Designing a nanobody against a DUF2019 domain-containing protein

The target, a DUF2019 domain-containing protein from Aurantimonadaceae: MRPFNPAKATTEELVDYFAELGLLQEQAEIMSNQSKINRVVRRRFEVVKELKSRDGDALRLLIRYYDHQCAQVRLNAATATLALFPEAARRKIQEIAEWEAGPVALEASMRLHALDEGIFHPV

The starting nanobody: EVQLVESGGGLVQPGRSLTLSCAASGFTVSTAGMGWYRQAPGKQRELVAAIFLSRIFYADSVKGRFTISRDNAKNSIYLQMNSLRPEDTALYYCAARIFGGPYYLYWGQGTQVTVSS

The two are predicted to dock like this:
Amino acid sequence: MRPFNPAKATTEELVDYFAELGLLQEQAEIMSNQSKINRVVRRRFEVVKELKSRDGDALRLLIRYYDHQCAQVRLNAATATLALFPEAARRKIQEIAEWEAGPVALEASMRLHALDEGIFHPV
Amino acid sequence: EVQLVESGGGLVQPGRSLTLSCAASGFTVSTAGMGWYRQAPGKQRELVAAIFLSRIFYADSVKGRFTISRDNAKNSIYLQMNSLRPEDTALYYCAARIFGGPYYLYWGQGTQVTVSS
């Protein structure tokens, strides 16, 4: 993973990187590379935090990834925007849990369970 | 501290069966996403089977032959491997995704399964 400073990136760069991180997460999980998975997930949280800190609801731009071809990117985008779009984001997570055949569907089910049980509180 | 300890690997003939076990400590398996992965020589590690609540996933290569199960009283998961083939030869890992932290896998040390005449 290359060095990254979210504060120096443009909003467009952050939004693009969010999708890239979802693709990298999928690849790292296929390869079972724990350290890369951890770094990619941590980096995604940094991107989300930076987008939240920017003017004009920059985090809202991630809604365009609700229809991304990669299910991991869709799941990450819906999860990151649950506080902004509680019904639309939940519907996308539910669709992944119901319709995808791979491990991303199980991950989606876990996120719905955490939300319903009050373990996860979107902000 | 999260720990996953696999056991039950060994050398078996093609067509035979084997049961792998994974004992978990530091968390409750009934509330976690649990899975089995395997890595054959020269190949990438792959997800074989996973279980969360009532949902179960199997890789296409093992559907109908392998069964994942969970025993909450023993805080363990199992992989029943039937009709074993030489291509099932691999190091098998137990893995867990746990609430309350980053969504990444915790790994056991692995148990070797060798299917050979």

The site was mostly helical. One stretch of the target supplied Glu29, Ser32, Gln34, Val41 and Phe45, and another mixed hydrophobic Leu106, Met110, Ala114, Ile119 and Phe120 with charged Glu107 and Arg111. Numbering ran sequentially along each chain, without an antibody scheme.

The structures and binding effects, however plausible, were computed and never measured. Each mutant was made from, and compared with, the current lead. At first this was the starting nanobody, which could not be placed reliably on the target.

The first mutant combined R55T in CDR2 with Y103L in CDR3, and predicted binding was essentially unchanged. It gave up a positive charge and an aromatic ring, but with no dependable placement before or after, neither residue's role could be read.

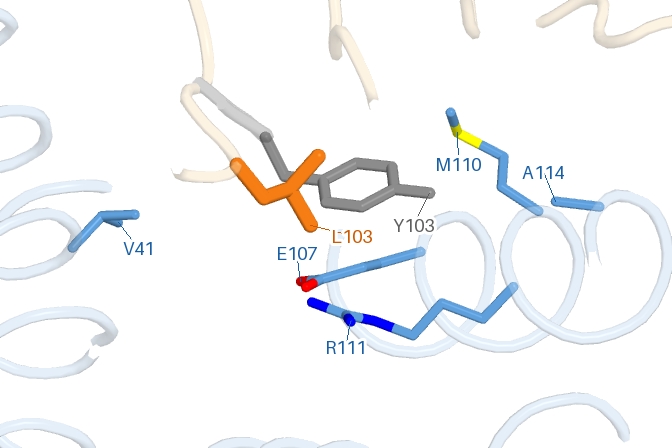
Y103L near target Val41, Glu107 and Arg111, with the old side chain gray, the new one orange and target residues blue. The close-ups each come from a single predicted structure, whose polar contacts are dashed; a bond that most other predictions lack is treated as absent in the text.

I51W with F52R was predicted to diminish binding. This added bulk to CDR2 and exchanged a hydrophobic ring for a charge. The placement remained uncertain, so no contact explained the decline.

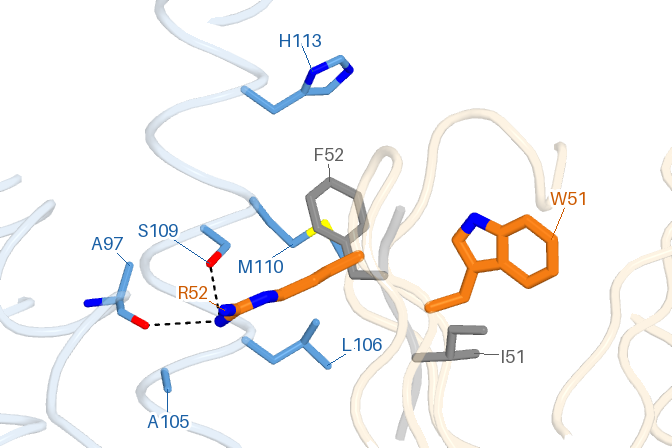
F52R and I51W beside target Leu106, Ser109, Met110 and His113.

F52I with L105T scored below the current lead. CDR2 lost the same ring, this time to a branched aliphatic side chain, and CDR3 became more polar. Again there was no trustworthy complex to interpret.

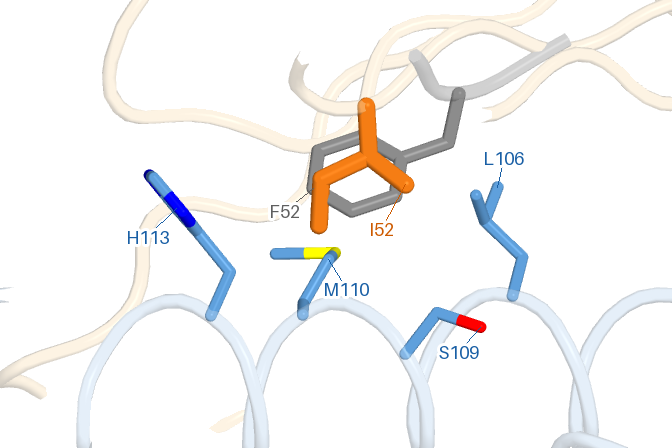
F52I with target Leu106, Ser109, Met110 and His113.

F99Y and Y103R, both in CDR3, left predicted binding about the same. Contacts could now be read: binder Tyr99 lay against target Met110 and Arg111 and hydrogen-bonded to the latter, while binder Arg103 met target Asn38. A more definite placement had brought no advantage, and neither mutation was kept.

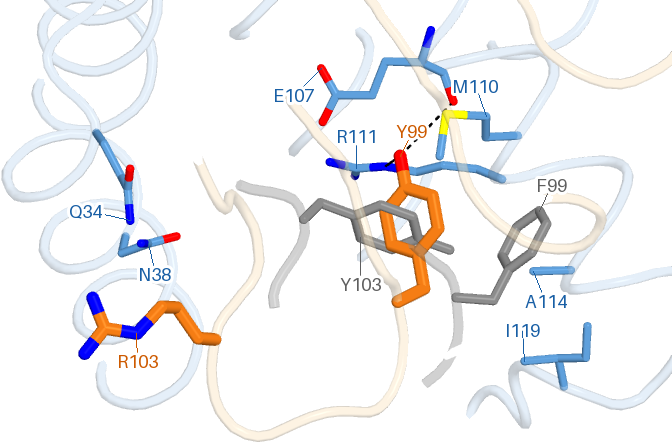
F99Y and Y103R among target Asn38, Met110 and Arg111.

G100T with P102Y greatly improved predicted binding. In a now well-defined complex, binder Thr100 rested against target Ile119, and binder Tyr102 against target Phe45. A methyl group and an aromatic ring plausibly suited these hydrophobic partners, and replacing glycine and proline may also have reshaped CDR3. Neither mutation could be credited alone. Both were carried forward as the current lead.

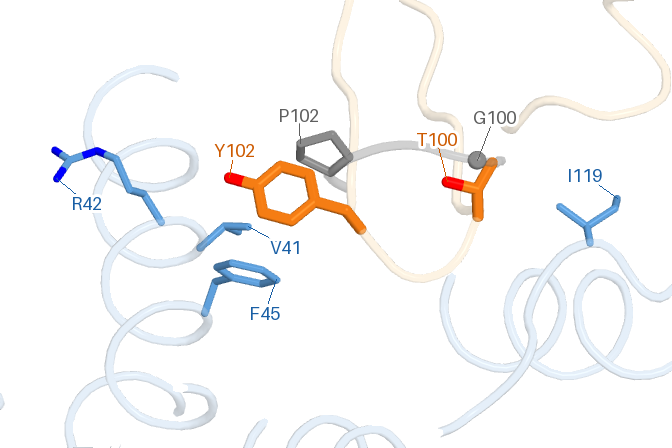
P102Y and G100T near target Val41, Phe45 and Ile119, with the old binder superimposed on the new pose.

I56T with L105D was expected to enhance affinity by a large margin. Binder position 56, in CDR2, made no lasting contact in either form. In CDR3, Leu105 had simply leaned on target Gln34, whereas Asp105 also hydrogen-bonded to it, as a carboxylate can with an amide.

The binder's framework gained contacts too: Tyr37 met target Ser32, Gln44 met target Met31, and Arg45 hydrogen-bonded to the backbone of target Ser32. A better polar match at Gln34 was a reasonable explanation, though I56T might have contributed indirectly. This mutant became the current lead.

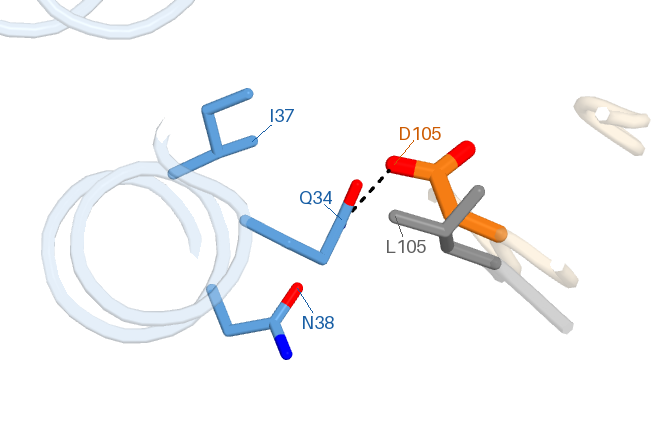
L105D beside target Gln34, Ile37 and Asn38.

L53N with R97P sharply reduced predicted binding, and the nanobody could no longer be placed with confidence. In CDR2, Leu53 had touched target His113. In CDR3, Arg97 had formed salt bridges with target Glu29 and Glu107 and lain against target Met110. Proline cannot pair with those acids and restricts the backbone, which made it a likely culprit, although L53N was not tested alone.

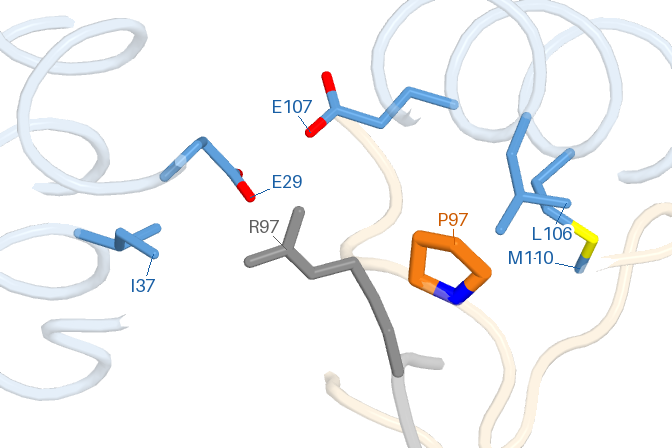
R97P with target Glu29, Glu107 and Met110.

A50S with F99L scored far below the current lead. Binder position 50 only grazed target Leu106, as alanine or serine. Binder Phe99 had nestled against target Arg111, Ala114 and Phe120, but Leu99 lay against target Met110 instead. The hydrogen bonds from binder Arg45 and Asp105 disappeared, as did the Thr100 contact, suggesting that leucine filled the ring's space poorly and let the nanobody shift.

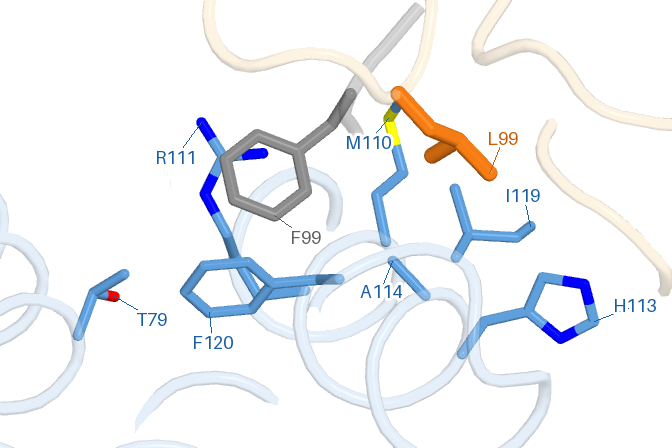
F99L among target Met110, Arg111, Ala114 and Phe120.

L53N with F99Q was predicted to diminish binding severely, and no reliable complex remained. Polar amides replaced the binder leucine at target His113 and the binder ring at target Arg111, Ala114 and Phe120. Lost hydrophobic contact was the probable cost, though it could not be divided between the mutations.

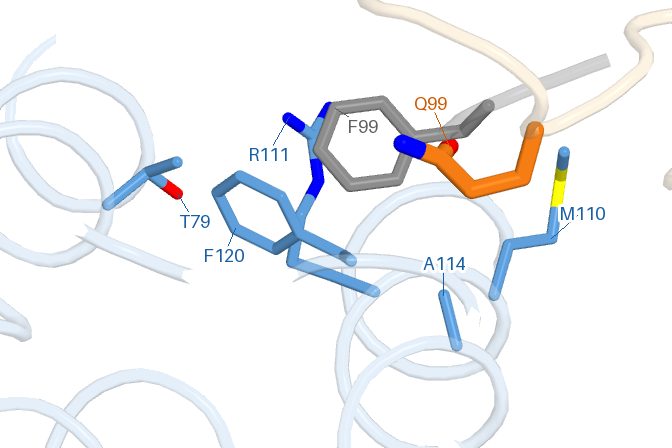
F99Q near target Arg111, Ala114 and Phe120.

With I51L and F99W, predicted binding was much reduced. Binder position 51 still just brushed target Leu106, and Trp99 kept the phenylalanine's partners. Elsewhere, however, binder Arg45 lost its hydrogen bond, Arg97 its packing against target Glu107, and Thr100 its contact with target Ile119. The larger ring may have displaced its neighbours.

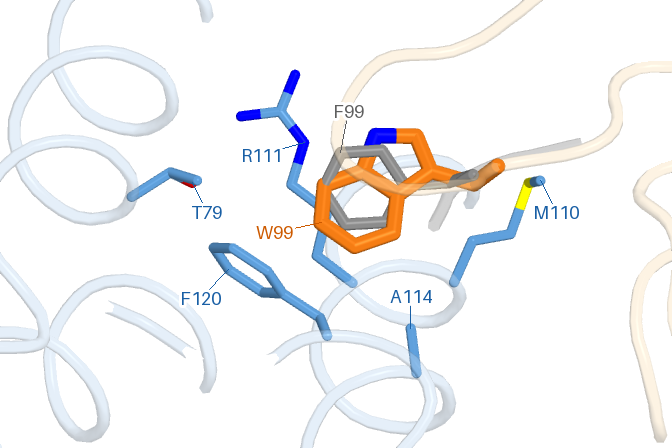
F99W with target Arg111, Ala114 and Phe120.

F99W with Y103F was expected to reduce affinity greatly. Binder Tyr103 had lain against target Val41 and Arg111 and hydrogen-bonded to the arginine. Phe103, lacking the hydroxyl, made no such bond and sat against target Glu107, Met110 and Arg111, while binder Trp99 met target Ile119 and Phe120. Binder Arg55 gained a contact with target Ala97, but the same Arg45, Arg97 and Thr100 contacts vanished as before, hinting at a recurring cost of tryptophan.

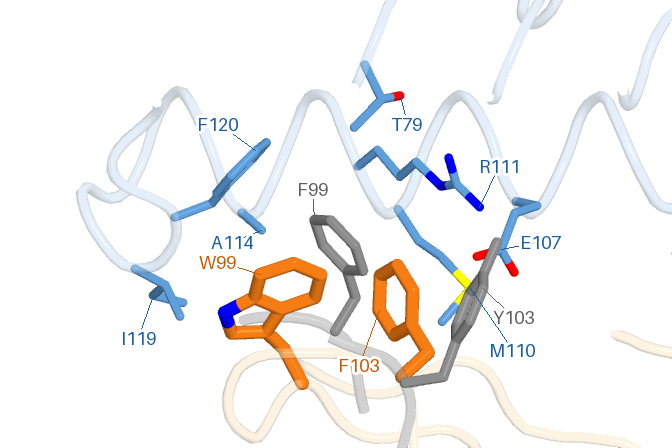
Y103F and F99W among target Glu107, Met110, Arg111, Ile119 and Phe120.

I51Y with Y103A scored far below the current lead. Neither new residue touched the target consistently, and alanine was presumably too short to span target Val41 and Arg111. In the binder's framework, Leu47 gained a backbone hydrogen bond to target Ser32, but Gln44 and Arg45 lost their hold on target Met31 and Ser32.

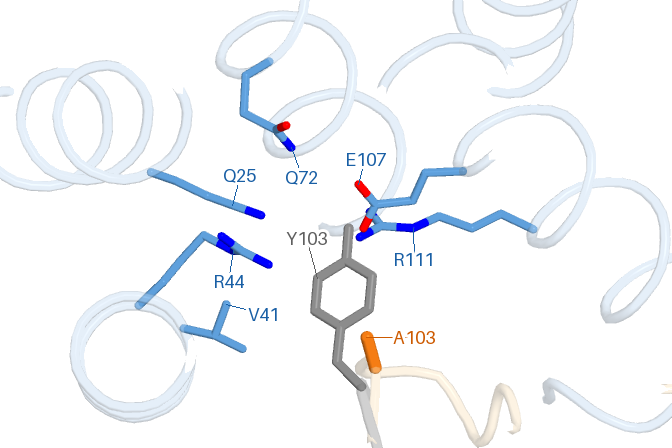
Y103A near target Val41, Glu107 and Arg111.

For I51W with F52Y, predicted binding fell steeply and the placement became uncertain. Binder Phe52 had sat on a helical patch of target Leu106, Ser109, Met110 and His113, while Ile51 hardly reached the target. An added hydroxyl may have fitted that patch badly, or the bulky tryptophan may have distorted CDR2.

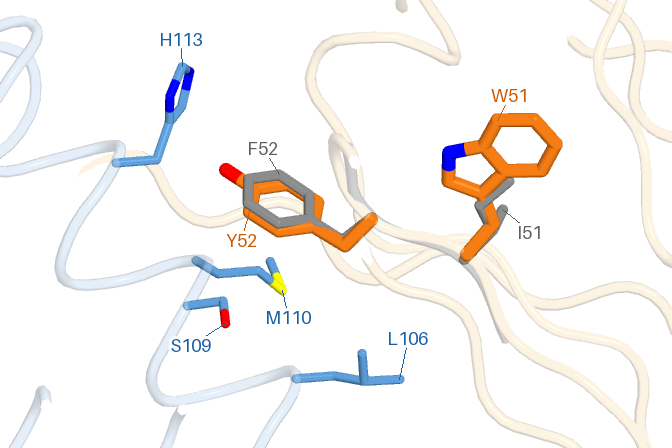
F52Y and I51W beside target Leu106, Ser109, Met110 and His113.

F99P with Y103F was predicted to diminish binding greatly. Binder Pro99 only skimmed target Met110, Arg111 and Ala114, and binder Phe103 lay against target Ile37, Asn38 and Val41, without the bond to Arg111. Binder Asp105 let go of target Gln34, and Arg45 lost its hydrogen bond. Phe103 had now settled in different places in different mutants, suggesting that tyrosine's hydroxyl helped position the ring.

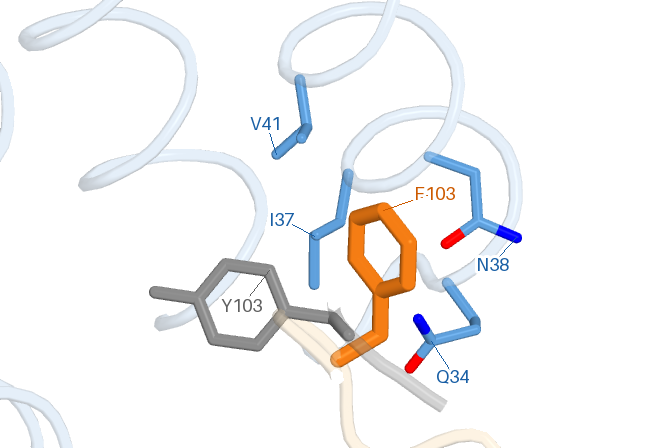
Y103F near target Ile37, Asn38 and Val41, with the old binder superimposed on the new pose.

I51S with F99L brought a large drop in expected affinity. Binder Ser51 remained at the fringe of target Leu106, and Leu99 again traded the ring's partners for target Met110. Binder Arg45 and Trp107 lost hydrogen bonds to target Ser32 and Gln34, respectively, and binder Arg97 lost packing against target Glu107. This repeat with a different companion mutation strengthened the case against leucine.

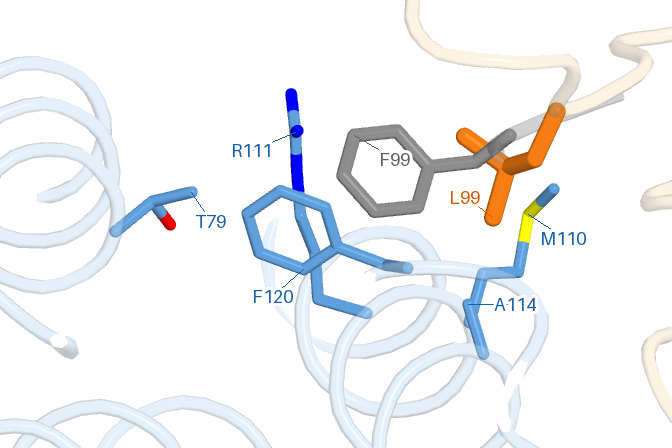
F99L beside target Met110, Arg111, Ala114 and Phe120.

F52Y with G101P scored far below the current lead and yielded no dependable complex. Binder Gly101 had only light contact with target Phe45 and Phe120, but proline could have forced CDR3 out of shape. Alternatively, the hydroxyl of binder Tyr52 may have disturbed the fit around target Leu106 and Met110. The two effects could not be separated.

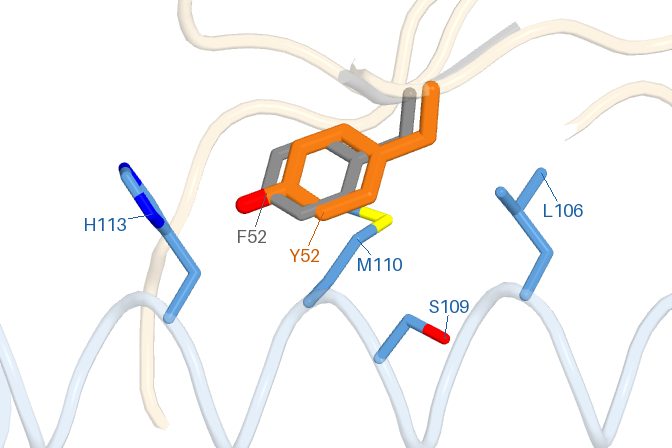
F52Y with target Leu106, Ser109, Met110 and His113.

The best design overall carried I56T, G100T, P102Y and L105D. Its predicted binding was far better than the starting nanobody's, and its interface was modelled with confidence.

Its sequence: EVQLVESGGGLVQPGRSLTLSCAASGFTVSTAGMGWYRQAPGKQRELVAAIFLSRTFYADSVKGRFTISRDNAKNSIYLQMNSLRPEDTALYYCAARIFTGYYYDYWGQGTQVTVSS

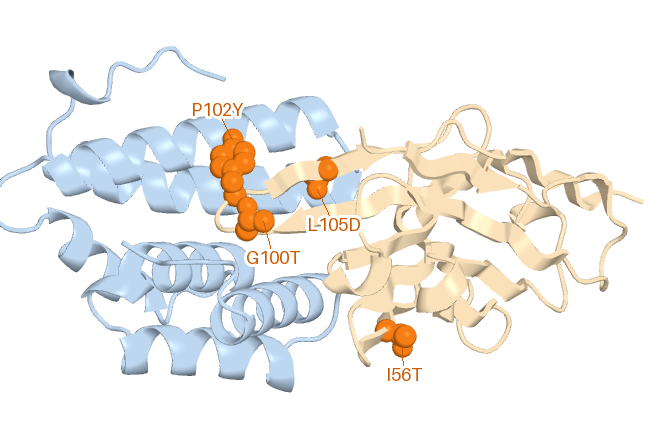
The final complex, with the target pale blue, the binder pale orange and side chains that differ from the start as orange spheres.

The predictions favored a binder with aromatic side chains on the target's helices and polar partners alongside. Binder Phe52 covered the patch around target Leu106 and Met110, Phe99 fitted against target Arg111, Ala114 and Phe120, and Tyr103 spanned target Val41 and Arg111. Binder Thr100 and Tyr102, favored as a pair, extended this cover to target Ile119 and Phe45. On the polar side, binder Arg97 supplied a positive charge for target Glu29 and Glu107, Asp105 and Trp107 hydrogen-bonded to target Gln34, and framework Arg45 held the backbone of target Ser32.

Because mutations came in pairs, the cautions were inferences. The clearest was to avoid aliphatic, polar amide or oversized replacements for binder Phe99. The predictions also favored keeping the binder's Phe52, Leu53, Arg97 and the hydroxyl of Tyr103, and avoiding proline at its positions 97, 99 and 101.